The surface covered by this antibody Fv lay on a DUF3892 domain-containing protein from Caloramator. It ran from the end of a helix across neighbouring strands to a long loop, and also took in the target's amino terminus. Nothing was tested at the bench: the structures and all effects on binding were computed predictions.

The target sequence was: MLKIVKVLRDNEGKIISYELNSGEIVSQSEAAQMVKEGKIKGAILGVDEYGHPAIHSVLGSNRFDDVENLPEV

The starting heavy and light variable domains were: VH: QVQLQESGPGLVAPSQSLSITCTVSGFSLTDYGVNWVRQPPGKGLEWLGMIDYDGDTYYNSALKSRLSISKDNSKSQVFLKMNSLHTDDTARYYCARELNYSLDYWGQGTTLTVSS VL: DIVLTQSPASLSASVGETVTITCRASGNLGYAVAWYQQKQGKSPQLLVYSIFYLADGVPSRFSGSGSGTQYSLKINSLQPEDFGSYYCQHQSGTSLTFGGGTKLEIK

Co-folded model of the target and the binder:
């Protein structure tokens, strides 16, 4: 059972990859596919400000939260 | 192949309790939540509650005092119990798997009739 | 606590027409919005999840859209097998809510 626990960002704050609770680091497209397949829990597919696929995650008691609020690696 | 199948008593008297079993196959209850939904004849869908992959339960607030959901992961079974039945509880009862905060696979449902 | 008001409650349309079913929420929703089809005497089937995404095997003539408090299911080029009832659904916090349903009859 996998969850997103941290995000990795570039110099401009754009998310480039995700760290899972297993320690594995996955790309944005890999993570989106894993969410779609139910391999990552506490996350849902949505869209970013440009209408492209984006991932949201839920921490604690809130089932929905924006992935951009996760701690950085 | 993902499947869910409900099994229940069919006919019960008012004031008695309902027990329905959802038997699942093709997935593990440690990986997916299961929701219970009912549908009175000719009416819409009503969510009853759910049990998540980790065993946490959530209930429709209007029904919470009468509902209990539990599971046995090793038997691939989810259980719905409802106390103090009324004729208004007559409905088709479904279990459904949760994926992406939606219900991607449903059982065929089992009909409960509450009648004297 | 979120209430979903689905409209219309029923509609009739001809094969080949485009129809839109609307789900209006009493407050802003996130991405956990889904649509279901239920044919007479059958279990519901998932059509759309996360507002926009088609479930596996769902024809591309179905599409979901919306944001904020208003969400829609669109069926382009209606087919005879599309008649039945349609339900929207939202999960919010620790609860799940269905809309009241829309019965689609084919003329």
């Amino acid at each position: 059972m996998l969850k997103i626990v941290k995000v990795l960002r570039d110099n401009e704050g754009k998310i480039i990859s995700y760290e899972l609770n297993s320690g594995e680091i996955v790309s944005q497209s890999e993570a989106a596919q894993m969410v779609k397949e139910g391999k990552i829990k506490g996350a849902i597919l949505g869209v970013d400000e440009y209408g492209h696929p984006a991932i949201h995650s839920v921490l604690g008691s809130n089932r929905f939260d924006d992935v951009e609020n996760l701690p950085e690696v | 192949q993902v499947q869910l199948q409900e099994s229940g008593p069919g006919l019960v008297a008012p004031s008695q309790s309902l027990s329905i079993t959802c038997t699942v196959s093709g997935f593990s209850l440690t990986d997916y939540g299961v929701n219970w939904v009912r549908q009175p004849p000719g009416k819409g869908l009503e969510w009853l509650g759910m049990i998540d992959y980790d065993g946490d339960t959530y209930y429709n607030s209007a029904l919470k005092s009468r509902l209990s959901i539990s599971k046995d992961n090793s038997k691939s079974q989810v259980f719905l119990k409802m106390n103090s039945l009324h004729t208004d509880d007559t409905a088709r009862y479904y279990c459904a798997r949760e994926l992406n905060y939606s219900l991607d696979y449903w059982g065929q449902g089992t009909t409960l009739t509450v009648s004297s | 606590d979120i209430v979903l008001t689905q409209s219309p409650a029923s509609l009739s349309a001809s094969v080949g027409e485009t129809v839109t079913i609307t789900c209006r929420a009493s407050g802003n929703l996130g991405y956990a919005v889904a649509w279901y089809q239920q044919k007479q005497g059958k279990s519901p089937q998932l059509l759309v999840y996360s507002i926009f995404y088609l479930a596996d095997g769902v024809p591309s003539r179905f599409s979901g859209s919306g944001s904020g408090t208003q969400y829609s299911l669109k069926i382009n080029s209606l087919q005879p097998e599309d008649f039945g009832s349609y339900y929207c659904q939202h999960q919010s916090g620790t609860s799940l809510t269905f809309g009241g349903g829309t019965k689609l009859e084919i003329k």

Numbering runs sequentially along each chain and follows no antibody scheme. Each round made substitutions in the best design so far, called the reference, and was compared with it.

Round 1 made heavy-chain Y53W, which scored above the starting design and became the reference. Like the tyrosine before it, this CDR-H2 tryptophan rested against target Met1 and Lys41. With the partners unchanged, the gain may have come from a broader ring covering their aliphatic portions more fully.

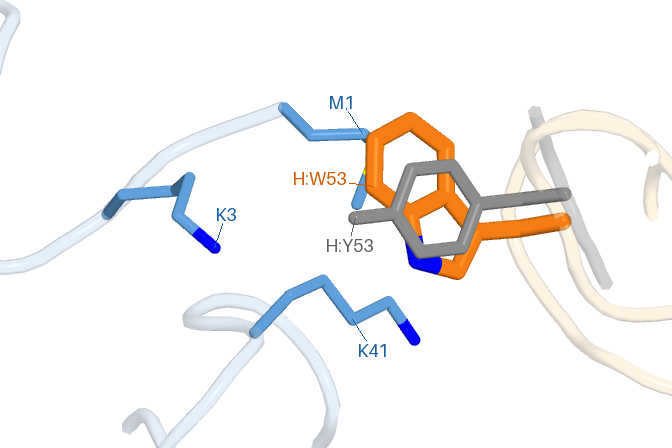
Heavy-chain Y53W beside target Met1, Lys3 and Lys41, with the old side chain gray, the new one orange and target residues blue. The close-ups each come from a single predicted structure, whose polar contacts are dashed; the text counts only contacts that most of the models share.

Round 2 tried light-chain Y53K, a large predicted loss. The CDR-L2 tyrosine had lain along target Leu45, Gly46 and Val47 and hydrogen-bonded to the Gly46 backbone. With lysine, the complex could not be modelled reliably. A flexible, charged side chain was probably a poor replacement for a flat ring on this nonpolar strand.

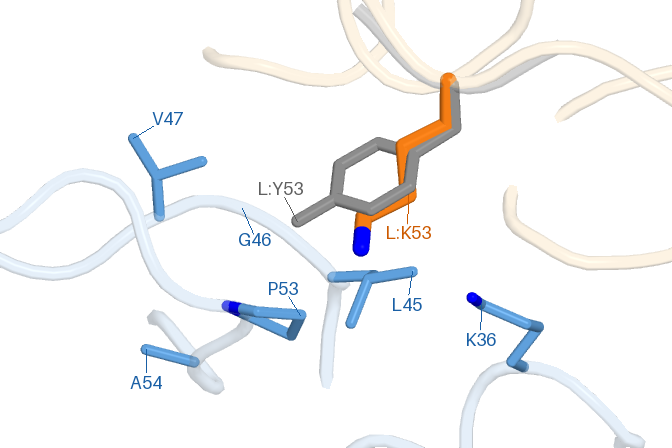
Light-chain Y53K overlaid on the reference pose, near target Leu45, Gly46, Val47 and Pro53.

Round 3 combined heavy-chain E98G + Y101W with light-chain Y53F + S92K and scored far below the reference. Heavy-chain Glu98 had formed a salt bridge with target Arg63, and heavy-chain Tyr101 had contacted target Ile44, Arg63 and Phe64. The light-chain residues had made hydrogen bonds to target Gly46 and Ser61, respectively. No dependable binding mode emerged, and no single substitution could be blamed.

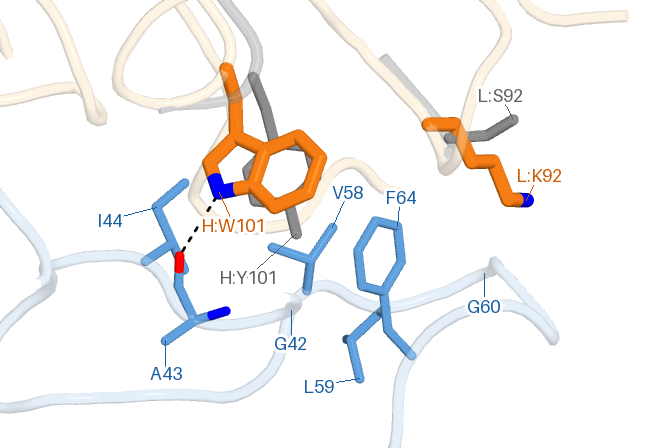
Heavy-chain Y101W and light-chain S92K with target Ile44, Val58, Gly60 and Phe64.

In round 4, heavy-chain L99E was predicted to be severely damaging. The CDR-H3 leucine had only grazed target Lys36, Glu37 and Gly38, so its contacts hardly explained why the variant's placement became uncertain. Repulsion between the new carboxylate and target Glu37 was one possibility, and a change in loop shape another.

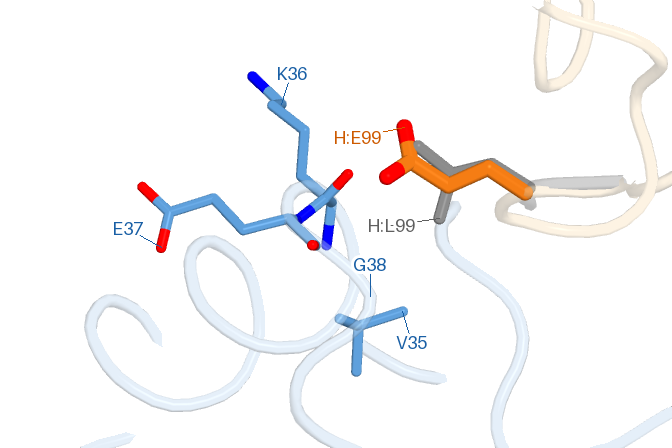
Heavy-chain L99E overlaid on the reference pose, beside target Lys36, Glu37 and Gly38.

Heavy-chain Y58S + N100Y + Y101R, in round 5, brought a large predicted loss. In the reference, the two tyrosines both leaned on target Arg63, while the asparagine hydrogen-bonded to the backbone of target Lys36. The variant had no trustworthy pose. Stripping two rings from around a target arginine and adding a positive charge nearby may have contributed.

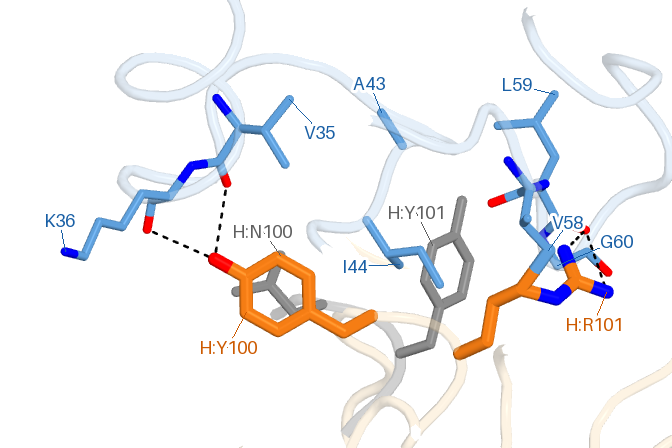
Heavy-chain Y101R and N100Y with target Val35, Lys36, Ile44 and Val58.

Round 6 joined heavy-chain D52N to light-chain Y31F + F52Y + G93D, and scored below the reference. Neutralising heavy-chain Asp52 removed its salt bridge to target Arg63. Light-chain Phe31 kept the tyrosine's packing but, lacking a hydroxyl, lost the hydrogen bond to the target Val47 backbone. Light-chain Tyr52 still touched that valine, while position 93 exchanged a backbone hydrogen bond to target Arg63 for contact with Ser61. Together, the missing polar interactions plausibly accounted for the decline.

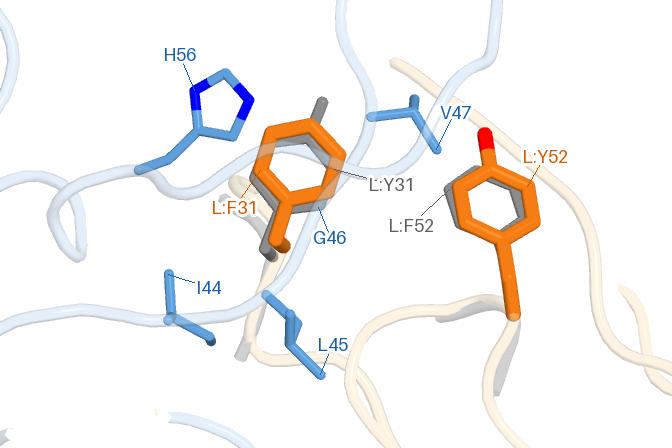
Light-chain Y31F and F52Y with target Ile44, Gly46, Val47 and His56.

Round 7 tested heavy-chain N100L, which was predicted to be strongly damaging. The asparagine had both touched target Lys36 and hydrogen-bonded to its backbone, and with leucine the antibody found no convincing placement. Leucine is similar in size but has no amide, suggesting that filling the space at the helix end was not enough.

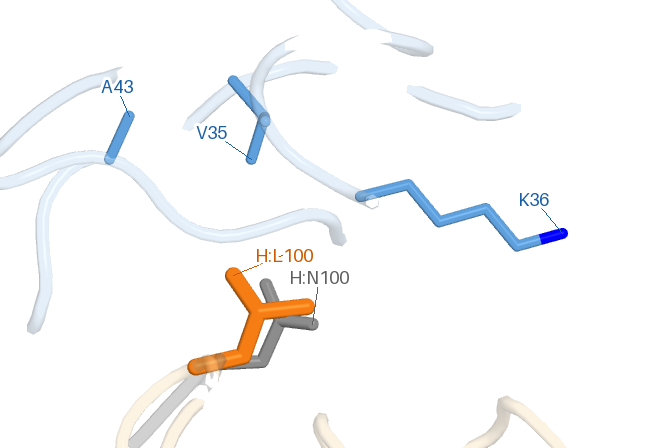
Heavy-chain N100L near target Val35, Lys36 and Ala43.

Heavy-chain N100G followed in round 8 and scored far below the reference. Glycine gave up the hold on target Lys36 and merely brushed Ile44. Heavy-chain Tyr101 gained a hydrogen bond to the target Gly42 backbone, but heavy-chain Asp31 lost its bond to target Lys41, and light-chain Tyr31 its packing against target Val47. The asparagine thus seemed to help seat both chains.

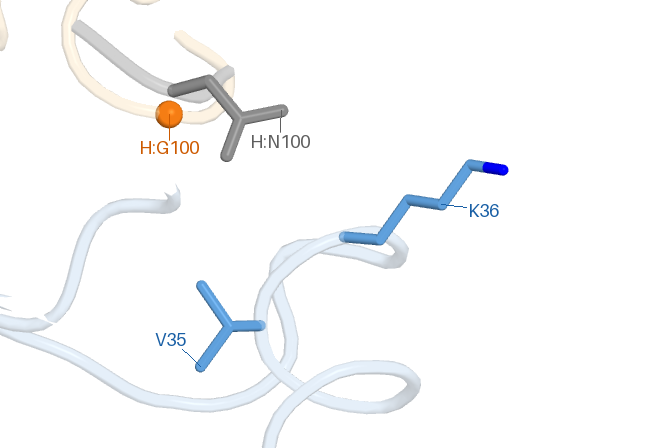
Heavy-chain N100G beside target Val35 and Lys36.

Round 9 combined heavy-chain Y101I with light-chain Y53F + Q91F, a predicted gain, and all three were carried forward. Heavy-chain Ile101 kept contact with target Ile44 and Phe64 while letting go of Arg63. Light-chain Phe53 lost the hydrogen bond to target Gly46 but stayed on the strand and reached Pro53. In CDR-L3, position 91 traded a hydrogen bond to target Arg63 for packing against Val58, Ser61 and Phe64.

Elsewhere, heavy-chain Tyr58 gained a hydrogen bond to target Asn62, and heavy-chain Asn100 gained one to the target Val35 backbone while losing its packing against Lys36. A better hydrophobic cluster around target Phe64 was a reasonable reading, although the three substitutions were not separated.

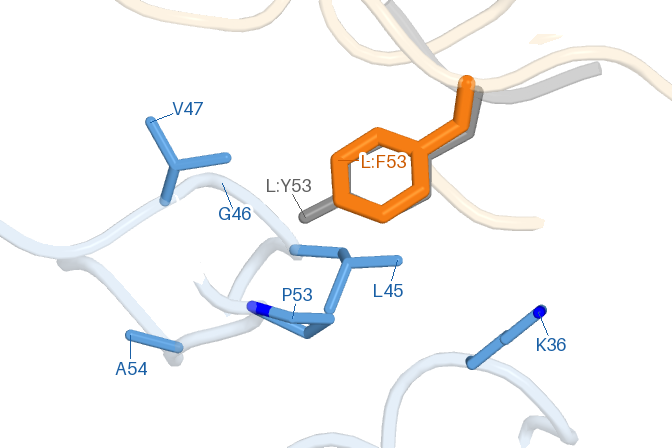
Light-chain Y53F with target Leu45, Gly46, Val47 and Pro53.

In round 10, heavy-chain N100W gave a large predicted loss. Tryptophan retained hydrogen bonds to the backbone of target Val35 and Lys36 and added packing against both. Heavy-chain Asp31 picked up target Met1 and light-chain Phe91 picked up target Arg63, while heavy-chain Trp53 slipped off target Lys41. These contacts did not explain so large a drop, though the bulky ring may have strained the fit.

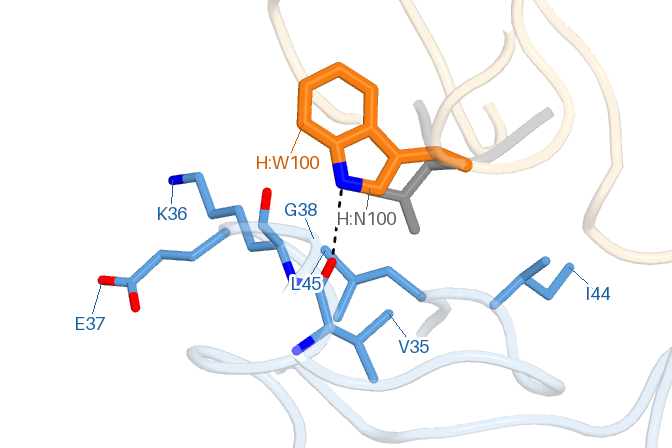
Heavy-chain N100W with target Val35, Lys36, Ile44 and Leu45.

Round 11, heavy-chain D31E + N100Y with light-chain F52I + G93L, scored far below the reference. The original residues had held the target at Lys41, the helix end, Val47 and Ser61, respectively. The new pose was too uncertain to interpret. Replacing the asparagine was a likely contributor, given the single substitutions there.

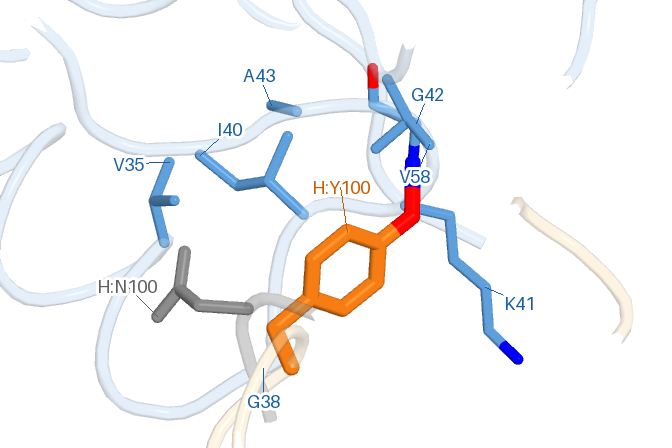
Heavy-chain N100Y near target Val35, Gly38, Ile40 and Lys41.

Round 12 made heavy-chain Y32F, which was predicted to be tolerated, with no clear gain, so the reference stood. Either ring at this CDR-H1 position only skimmed target Glu37 and Lys41, and the hydroxyl appeared to contribute little.

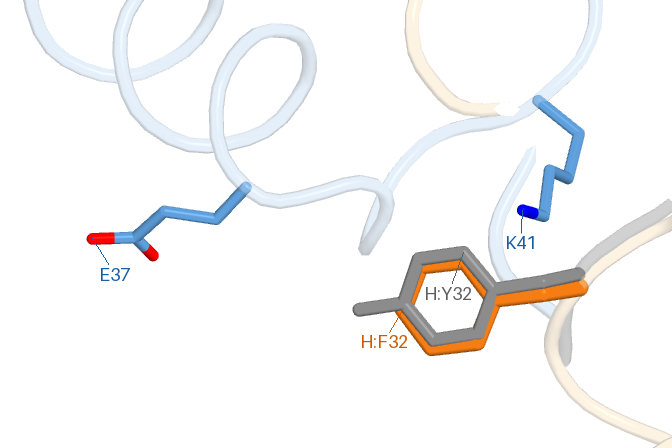
Heavy-chain Y32F beside target Glu37 and Lys41.

Round 13 paired heavy-chain E98P with light-chain Y31V + F53L + F91I, and the predicted loss was large. The set removed a salt-bridge partner of target Arg63, two rings from the strand around target Val47 and another from beside target Phe64. No reliable complex was obtained. The smaller side chains may have covered these surfaces poorly, and proline may have distorted CDR-H3.

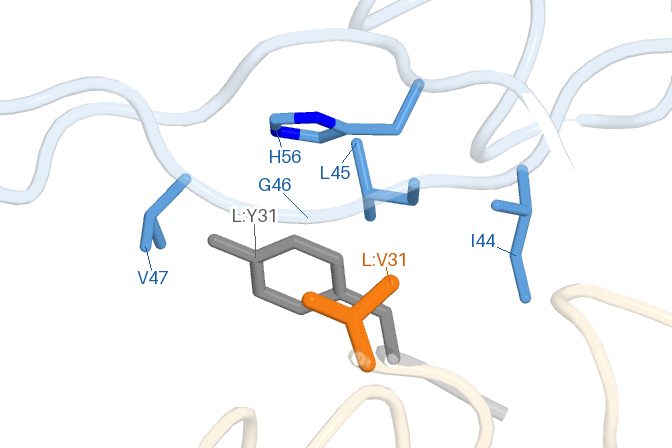
Light-chain Y31V overlaid on the reference pose, with target Ile44, Gly46, Val47 and His56.

In round 14, the reversion light-chain F53Y scored about level with the reference, and phenylalanine stayed. Tyrosine recovered the hydrogen bond to the target Gly46 backbone but lost contact with Pro53. Light-chain Phe91 also reached target Arg63, while heavy-chain Asn100 lost its bond to target Val35. Set beside the lysine result, this suggested that the ring mattered and the hydroxyl was optional.

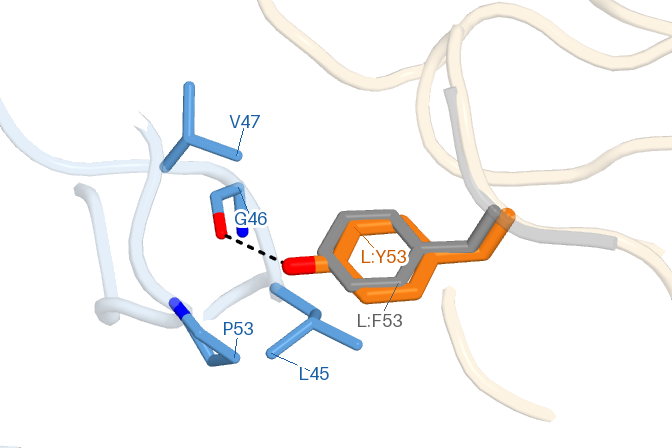
Light-chain F53Y with target Leu45, Gly46, Val47 and Pro53.

Round 15 introduced heavy-chain E98Q + L99I + I101F with light-chain G93S, a set predicted to be highly damaging. Glutamine removed a charge that had paired with target Arg63, and phenylalanine added bulk where isoleucine had met target Ile44 and Phe64. The leucine had lightly touched the target's helix end, and the glycine backbone had bonded to target Ser61. Without a credible pose, the cause remained unresolved.

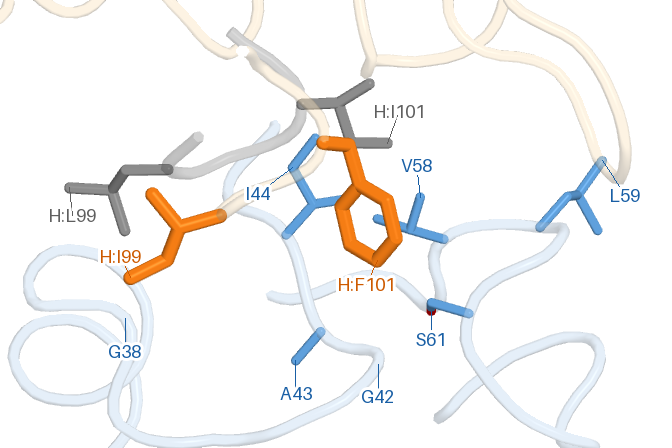
Heavy-chain I101F and L99I with target Gly38, Ile44, Val58 and Ser61.

Light-chain Y49F + S92D + G93R, in round 16, was predicted to be tolerated but no better, and was not kept. The framework phenylalanine stayed on target Leu45 and added Lys36, while position 92 still had no lasting contact. Arginine preserved the backbone bond to target Ser61 and both touched and hydrogen-bonded to Gly60. Perhaps offsetting this, heavy-chain Tyr58 and Asn100 lost their bonds to target Asn62 and Val35, respectively.

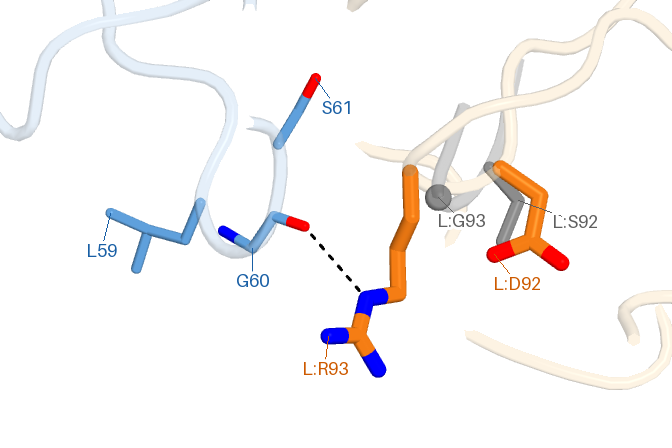
Light-chain G93R and S92D beside target Leu59, Gly60 and Ser61.

Round 17 combined heavy-chain Y32F + D56G + S102A with light-chain F52Y, which was predicted to be advantageous and became the reference. The contacts offered no explanation. Heavy-chain position 32 still only skimmed the target, positions 56 and 102 had no persistent contact before or after, and the light-chain ring remained on target Val47. An effect on loop conformation was possible, but unproven.

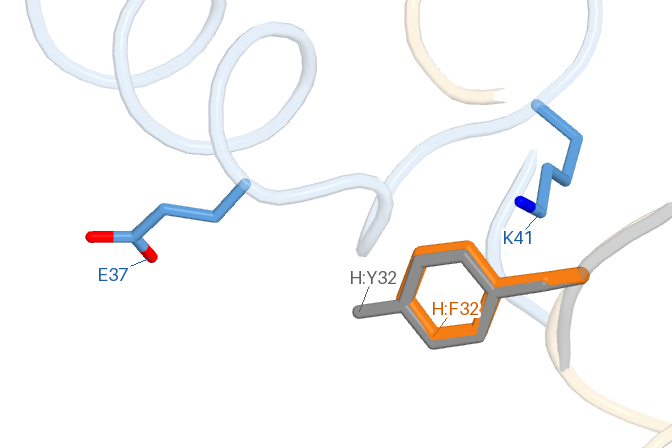
Heavy-chain Y32F with target Glu37 and Lys41.

Round 18, heavy-chain D31H + D52G with light-chain Y49Q + F91L, scored far below that reference. Histidine kept the backbone bond to target Lys41 and added contact with Met1, but glycine abolished a salt bridge to target Arg63. Glutamine left target Leu45 and scarcely reached Lys36, while leucine kept target Phe64 but lost Val58 and Ser61. Heavy-chain Asn100 also lost its bond to target Lys36, and heavy-chain Ile101 its contact with target Val58. The interface appeared to have loosened in several places at once.

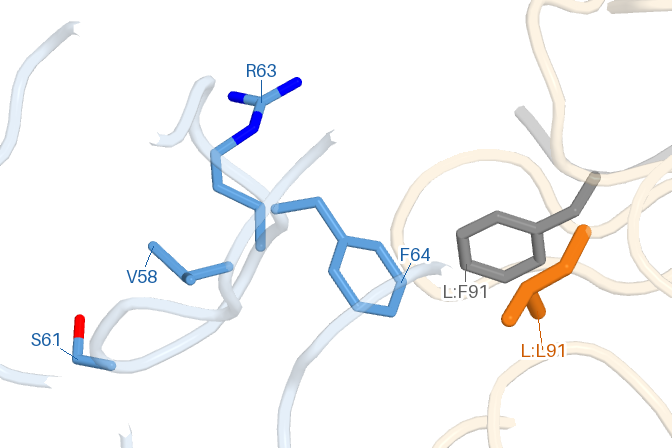
Light-chain F91L with target Val58, Ser61, Arg63 and Phe64.

The best design was therefore the one from round 17, carrying heavy-chain Y32F + Y53W + D56G + Y101I + S102A and light-chain F52Y + Y53F + Q91F. It scored far above the start, and its interface was predicted with confidence.

Its sequence was: VH: QVQLQESGPGLVAPSQSLSITCTVSGFSLTDFGVNWVRQPPGKGLEWLGMIDWDGGTYYNSALKSRLSISKDNSKSQVFLKMNSLHTDDTARYYCARELNIALDYWGQGTTLTVSS VL: DIVLTQSPASLSASVGETVTITCRASGNLGYAVAWYQQKQGKSPQLLVYSIYFLADGVPSRFSGSGSGTQYSLKINSLQPEDFGSYYCQHFSGTSLTFGGGTKLEIK

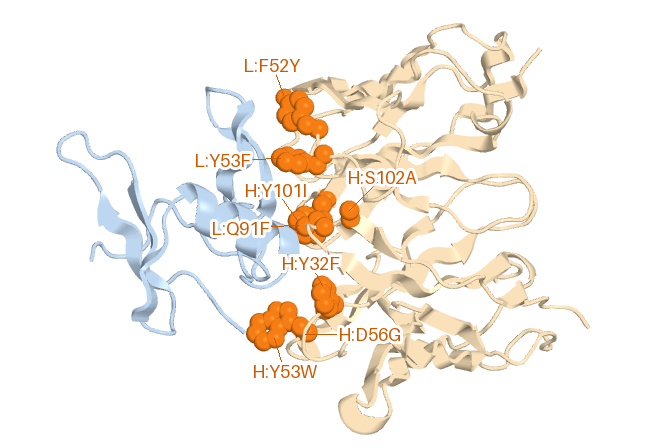
The whole final complex, with the target pale blue, the binder pale orange and side chains that differ from the start as orange spheres.

For this target, the predictions favoured a few specific polar anchors amid aromatic and aliphatic packing. The clearest anchor was heavy-chain Asn100, a compact polar residue that finally hydrogen-bonded to the backbone of target Val35, Lys36 and Leu45. Heavy-chain Asp52 and Glu98 supplied carboxylates for target Arg63, and every variant lacking either scored lower, though always with other substitutions present.

Along the target strand from Leu45 to Val47, the favoured design placed rings at light-chain positions 31, 49, 52 and 53, with Tyr31 also bonding to the target backbone and either phenylalanine or tyrosine serving at 53. Tryptophan was preferred to tyrosine at heavy-chain 53, over target Met1 and Lys41. Heavy-chain Ile101 and light-chain Phe91, which arrived together, gave nonpolar cover to target Ile44, Val58 and Phe64. The predictions argued against replacing heavy-chain Asn100, removing the acids around target Arg63, or placing glutamate at heavy-chain 99 or lysine at light-chain 53. They also disfavoured the combinations that exchanged light-chain rings for smaller side chains.